A 64-residue minibinder against a Nitrosomonadaceae cupin protein

The starting design was a four-stranded, single-helix minibinder, modelled against a cupin domain-containing protein from Nitrosomonadaceae.

Target sequence: MIAGGVDQHFGAPPTPESYRKVTKMMKAILADLMQRIPGKASPEWPMGEPFALAFAHGTMSVEVSAPRDSDIQTPHDQDELYFIHTGRGEIVIAGERHVFEPGMVFFVAAHVEHRLENFSPDFTTWVVFWGPKGGEKSSGAAD

Starting binder sequence: MKLYKTKKSATLIGNTGKDDLEEIVEGFQALAEFLAKFKNPAITLIPLDDPDEELYLEVERVDD

Backbone model:
């Protein structure tokens, strides 16, 4: 029974074969994802998307983002995490500026304004989105 | 949510629809540590047909 927090184990996980019904496996390798950037051109991304989707399941999606110019984001409908992989730069979250470097993690709640700035030409980050539209509600389901 | 760690991999097993937000964030933060260690990591998702363990999400080093 897990009463809270992540239950940590040192050692290999149960193999997928120990589960009775495994129907698919989705694997993404960073180098392969990077070859897909820039992605599809669109009105929002006329030079092509600076990200590539690794996979999505349920409410969760995982992508790699590698912007090379200014990265001006609009708020997203889901909570998200940035996992800085390579490069250095700055992330502004709700008006607060933070310096980033590889291995740092930043949480951005749904609908919060954020942007990435002044980042090095090798900047690459994983981005995970998950959860309900609007993220965790501070006052319940009032909107 | 359960996290398994070795020298070359981290595996998160749980259910993002049932586990608390703090647990989900903590689990992904642990995965991020491993992602940052590897120049060319791989991430694998295996959806599980189990009511309490919907996801098997693994980060591992890709050799050469």
């Amino acid at each position: 029974m897990i009463a809270g927090g992540v239950d940590q184990h040192f050692g290999a996980p149960p193999t997928p074969e120990s589960y009775r019904k495994v129907t698919k496996m989705m694997k993404a390798i960073l180098a392969d994802l990077m070859q897909r950037i820039p992605g599809k051109a669109s009105p929002e991304w006329p030079m092509g998307e600076p990200f590539a989707l690794a996979f999505a399941h349920g409410t969760m999606s995982v992508e790699v983002s590698a912007p090379r110019d200014s990265d001006i984001q609009t708020p997203h409908d889901q909570d998200e995490l940035y996992f800085i992989h390579t490069g250095r730069g700055e992330i502004v979250i709700a008006g607060e500026r933070h310096v980033f470097e590889p291995g740092m993690v930043f949480f951005v709640a749904a609908h919060v304004e954020h942007r990435l700035e002044n980042f090095s030409p090798d900047f690459t980050t994983w981005v995970v989105f998950w959860g309900p539209k609007g993220g965790e509600k501070s006052s319940g389901a009032a909107d | 949510m359960k996290l398994y760690k070795t020298k070359k991999s981290a595996t998160l097993i749980g259910n993002t629809g049932k586990d608390d937000l703090e647990e989900i964030v903590e689990g992904f933060q642990a995965l991020a540590e491993f992602l940052a260690k590897f120049k060319n990591p791989a991430i694998t998702l295996i959806p599980l047909d189990d009511p309490d363990e919907e996801l098997y999400l693994e980060v591992e080093r890709v050799d050469d």

The binder's first strand paired with the target backbone between Asp7 and Gly11, and its third strand did the same between Met26 and Leu30. Its helix lay across a largely hydrophobic target surface that included Leu81, Phe83, Val105, Trp126 and Trp130. All structures and changes in binding came from computation, with nothing measured. Each candidate carried binder mutations and was compared with the incumbent, the best design up to that point.

Y4R with K5R ranked lower than the starting design. Binder Tyr4 had rested against target His9, Ala12, Pro13 and Pro14, whereas Arg4 formed a salt bridge with target Glu17. The binder shifted, and its first strand lost backbone hydrogen bonds to target Asp7, His9 and Gly11, which probably outweighed the new charge pairing.

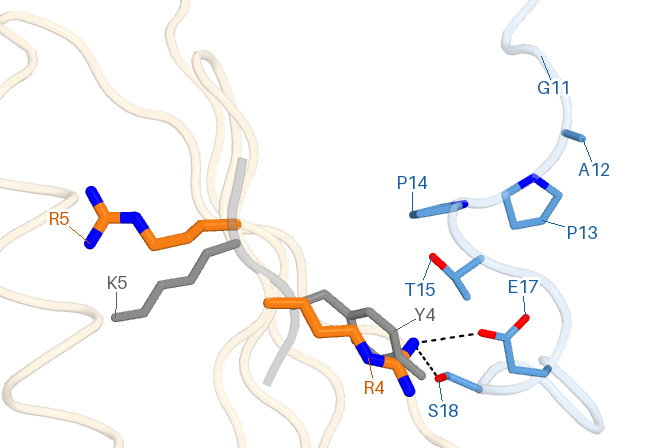
Y4R and K5R near target Pro13, Pro14 and Glu17, with old side chains in gray, new ones in orange and target residues in blue. Only one of the repeated predictions is pictured each time, with dashes for its possible hydrogen bonds; some don't hold up in repeat predictions, and the text doesn't count them.

The candidate with E26K, A32N and L57S came out far behind in the prediction. Binder Glu26 had touched target Val6, Ala32 had sat against target Phe83, and Leu57 had grazed target Phe55. No reliable pose emerged. Polar groups facing the aromatic surface may have been costly, but the mutations could not be separated.

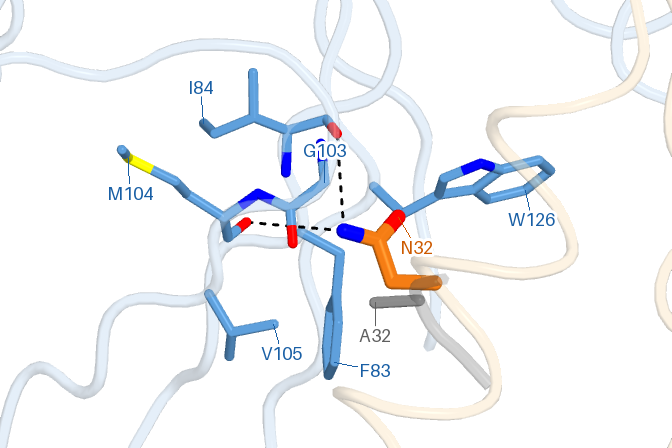
A32N beside target Phe83, Gly103 and Val105.

M1H with L3Y ranked much lower. Both original residues had made backbone hydrogen bonds to target Asp7, and binder Leu3 had also bonded to target His9 and leaned on Gln8. The rings may have disturbed this pairing, though the complex was too uncertain to show it.

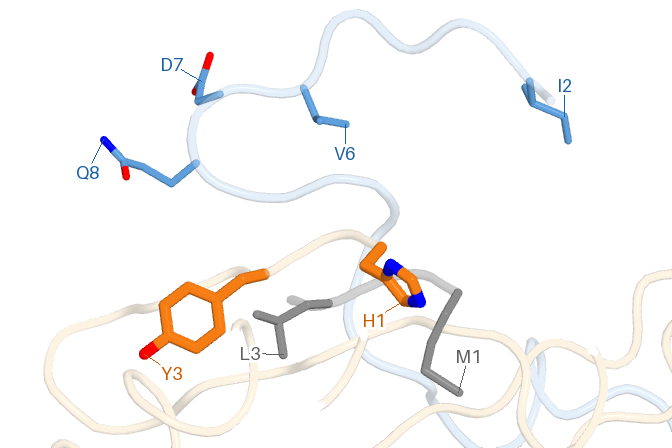
M1H and L3Y near target Val6, Asp7 and Gln8.

K5R with L55A came out behind. Binder Arg5 kept the lysine's backbone bonds and added a hydrogen bond to target Gln8. Ala55, however, lost the leucine's contact with target Met60, and nearby binder residues let go of target Tyr19 and Lys21. The lost packing was a plausible cause.

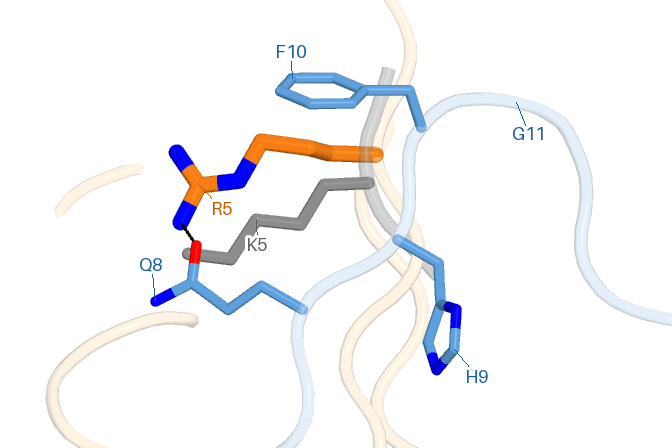
K5R alongside target Gln8, His9 and Gly11.

Y4N with A32K fell far behind in the prediction. The mutations replaced the binder's ring near target Pro13 and Pro14 with an amide, and put a long, charged side chain where alanine had met target Phe83. Burying lysine there would be expected to be unfavorable, but no dependable pose was available to test that explanation.

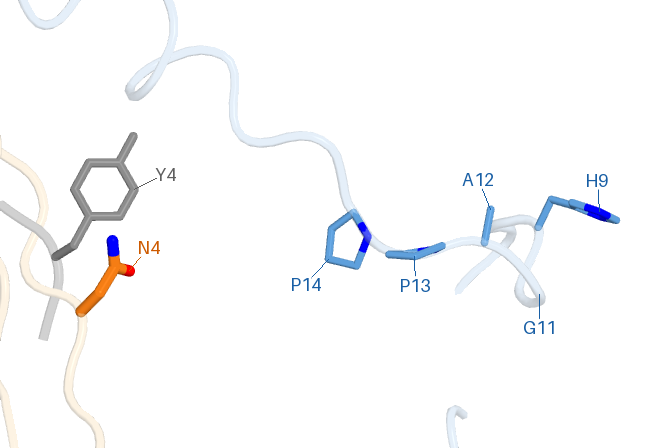
Y4N near target His9, Pro13 and Pro14.

The pair L45G and D49V ranked lower. Binder Gly45 kept the backbone bond to target Met26 but lost the leucine's packing against Met26 and Phe55. Val49 touched target Lys21, as the aspartate had. Glycine leaves space unfilled and makes a strand more flexible, so it was the likelier source of the decline.

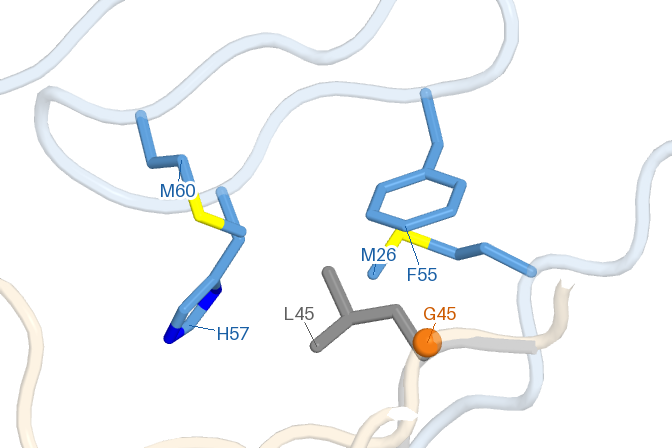
L45G beside target Met26, Phe55 and Met60.

V25I, L35Q and P47A together came out ahead and became the incumbent. Binder Val25 had only brushed target Leu81, while the larger Ile25 reached target Phe107. Gln35 kept the leucine's contact with target Trp126, added packing with Phe83 and His85, and hydrogen-bonded to His85, Trp126 and the Ile84 backbone. Ala47 gave up the proline's contact with target Met26 but formed backbone bonds with Thr23 and Lys24, plausibly because alanine has the amide hydrogen that proline lacks. Any of the three could have contributed.

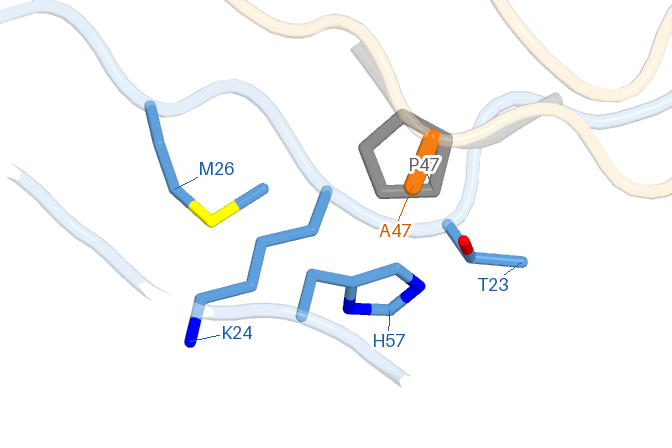
P47A next to target Thr23, Lys24 and His57.

K2R with Y4A ranked far below the new incumbent. Binder Lys2 had lightly touched target Val6, Asp7 and His9, and Tyr4 had covered the stretch around target Pro13. The binder adopted a different pose in which neither replacement held a contact, leaving the responsible mutation unclear.

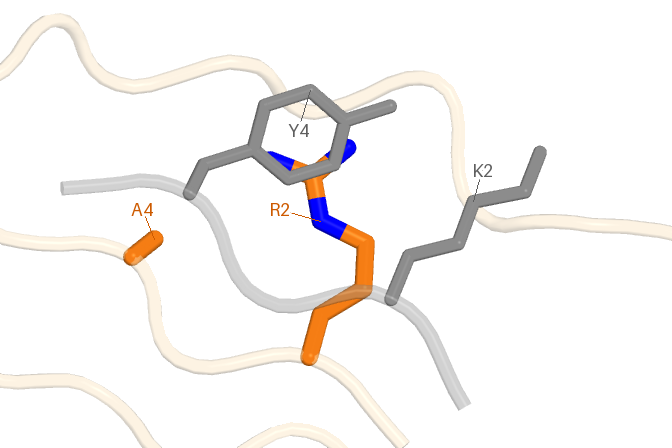
Y4A and K2R, with the old binder laid onto the new pose and no target residue near enough to draw.

K5I, I43V and L48P ranked about level with the incumbent and were not retained. Binder Ile5 preserved the backbone pairing and added packing against target Gln8. Val43 kept target Phe55 and Trp126 but lost Phe83. Pro48 gave up the leucine's contacts with target Tyr19 and Val22, and neighboring Ala47 lost its backbone pairing with target Thr23. These changes apparently balanced or mattered little.

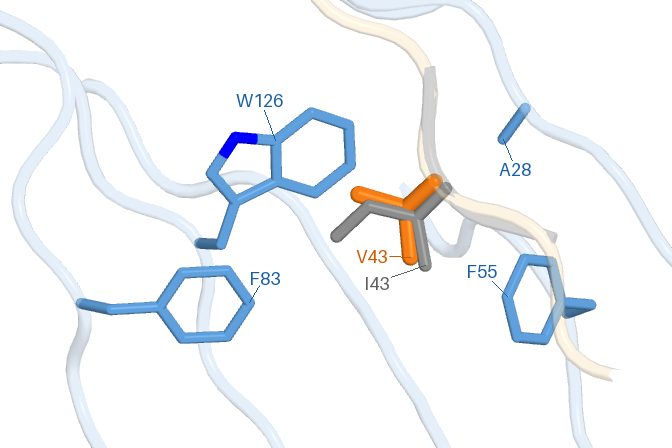
I43V among target Ala28, Phe55, Phe83 and Trp126.

The prediction was also essentially unchanged by K2Q, L21I and F38Y. Binder Gln2 turned the lysine's glancing contacts into hydrogen bonds with target Asp7 and His9. Ile21 kept target Phe107 and added Trp130, while Tyr38, like the phenylalanine, only skimmed target His85. The added contacts brought no evident advantage, and the incumbent stayed.

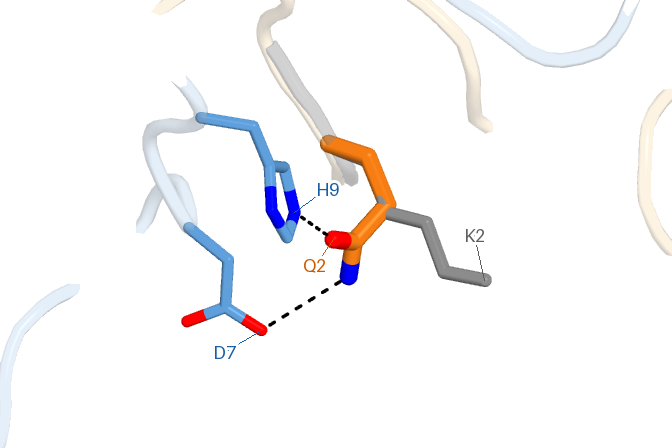
K2Q beside target Asp7 and His9.

L48P with L57F ranked higher and was carried forward. Binder Pro48 again surrendered the contacts with target Tyr19 and Val22. Phe57 reached target Met60, where Leu57 had made no consistent contact in the incumbent. Because L48P had already appeared in a level candidate, the larger ring filling hydrophobic space was the more likely explanation, although neither mutation was tested alone.

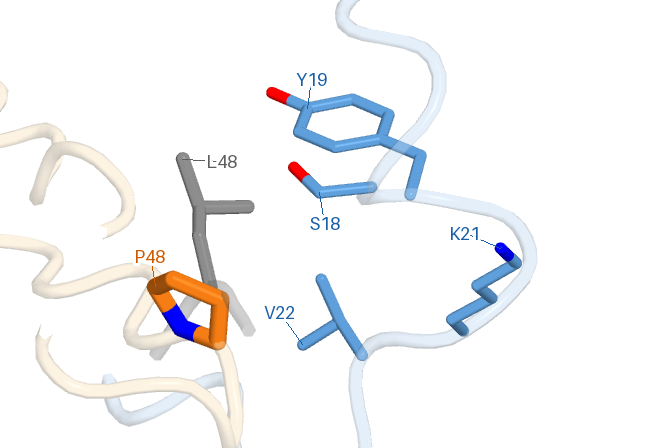
L48P near target Ser18, Tyr19 and Val22.

L45V with the reversion P48L came out behind. Binder Leu48 regained target Val22. Val45 kept its backbone bond and its contacts with target Phe55 and Met60, but no longer packed against Met26. Glycine had lost that contact too, suggesting that position 45 needed leucine's reach.

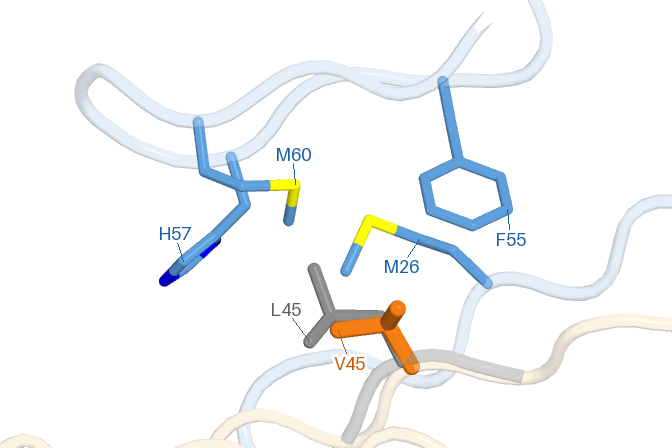
L45V among target Met26, Phe55, His57 and Met60.

G14F with I43V came out ahead in the prediction, giving a new incumbent. Binder Phe14 just reached target Met60, where glycine had made no lasting contact. Val43 kept its backbone bond to target Ala28 and its contact with Trp126, while exchanging Phe83 for Phe55. Elsewhere the binder gained packing at target Val6, His9 and Pro13 but lost hydrogen bonds to His85. These contacts did not clearly explain the gain, and phenylalanine may instead have steadied the binder's own strand.

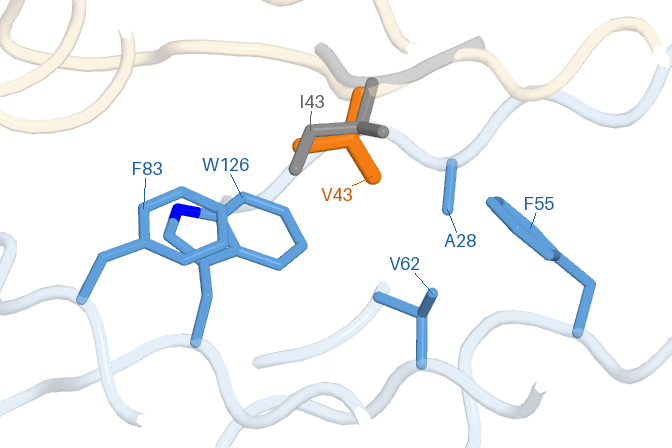
I43V with target Phe55, Val62, Phe83 and Trp126.

L3M, Q35R and E53Q together ranked much lower. They altered binder Leu3 in the first paired strand, Gln35 with its bonds to target Ile84 and Trp126, and Glu53, which had bonded to target Ser18. The complex could not be placed with confidence. Arginine may have been too long and too charged for the glutamine's site, but that remained conjecture.

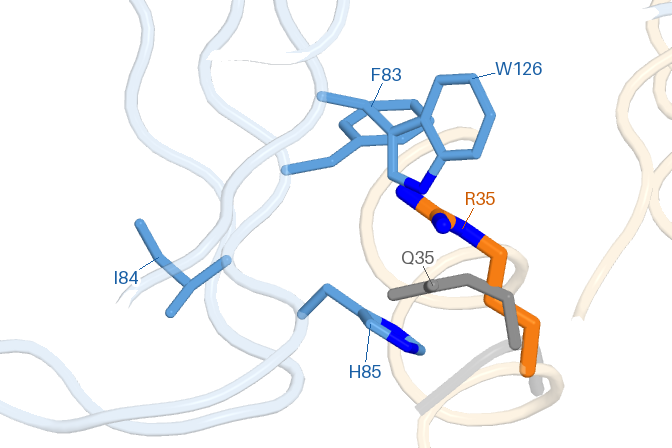
Q35R near target Phe83, Ile84, His85 and Trp126.

Y4G with I46V came out about even and was not kept. Binder Gly4 lost all of the tyrosine's contacts, and Val46 kept target Met25 but lost Tyr19. The binder's first two residues also lost contacts with the target. Tyr4 was therefore dispensable in this background, which cautioned against blaming the earlier declines on loss of its ring alone.

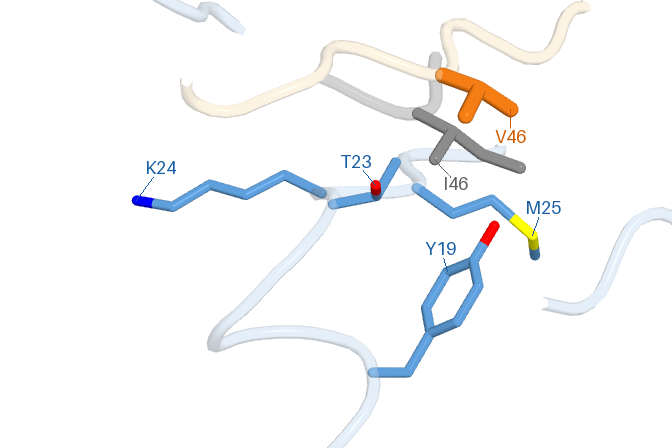
I46V beside target Tyr19 and Met25.

E26Y, A32V and K39R came out far behind the incumbent. Binder Tyr26 added target Ala3 to the existing Val6 contact, and Val32 added target Met104 and Val105 to Phe83 and Gly103. Arg39 remained as marginal at target Leu30 and His85 as the lysine had been. No lost contact explained the result. Crowding at position 32 was possible, since every larger residue tried there accompanied a steep decline, though always with other mutations.

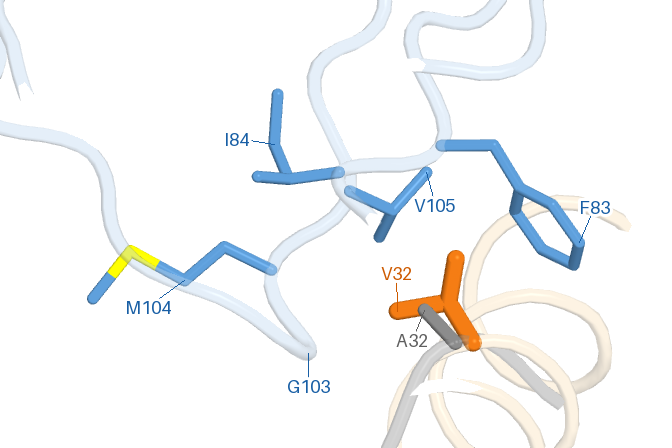
A32V against target Phe83, Gly103, Met104 and Val105.

The best design overall carried G14F, V25I, L35Q, I43V, P47A, L48P and L57F. It ranked far higher than the starting design, and its interface was predicted with confidence.

Final binder sequence: MKLYKTKKSATLIFNTGKDDLEEIIEGFQALAEFQAKFKNPAVTLIAPDDPDEELYFEVERVDD

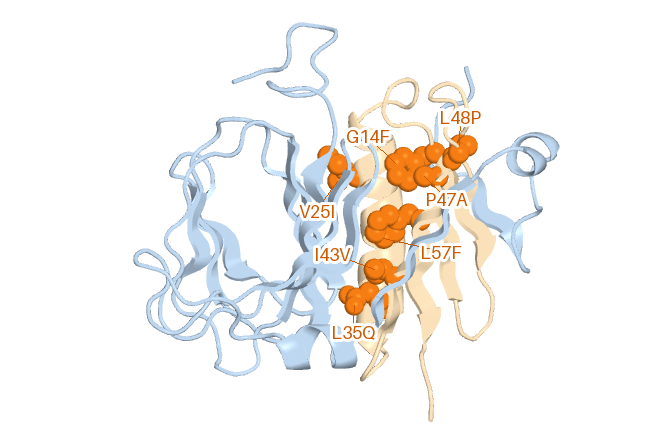
The final complex, with the target in pale blue, the binder in pale orange and side chains that differ from the start as orange spheres.

The predictions favored a binder that paired backbones with the target in two places: binder Met1, Leu3 and Lys5 along target Asp7 to Gly11, and binder Pro41, Val43, Leu45 and Ala47 along target Lys24 to Leu30. Alanine at 47 appeared to suit this by freeing a backbone amide. Hydrophobic side chains were favored over the adjoining surface, with Val43 against target Phe55 and Trp126, Leu45 against target Met26, Phe55 and Met60, and Phe57 against target Met60, Val62, Phe83 and Val128. On the helix, the preferred combination was Ile25 at target Phe107, a small Ala32 at target Phe83 and Gly103, and a neutral, hydrogen-bonding Gln35 at target Ile84 and Trp126.

The predictions disfavored candidates that enlarged binder Ala32, shortened Leu45 or Leu55, replaced Leu3 or Glu26, or put arginine at 5 or 35, although all of these changes were tested only in combination. Extra contacts alone did not ensure stronger predicted binding, and preserving the strand pairing and close hydrophobic fit appeared to matter more.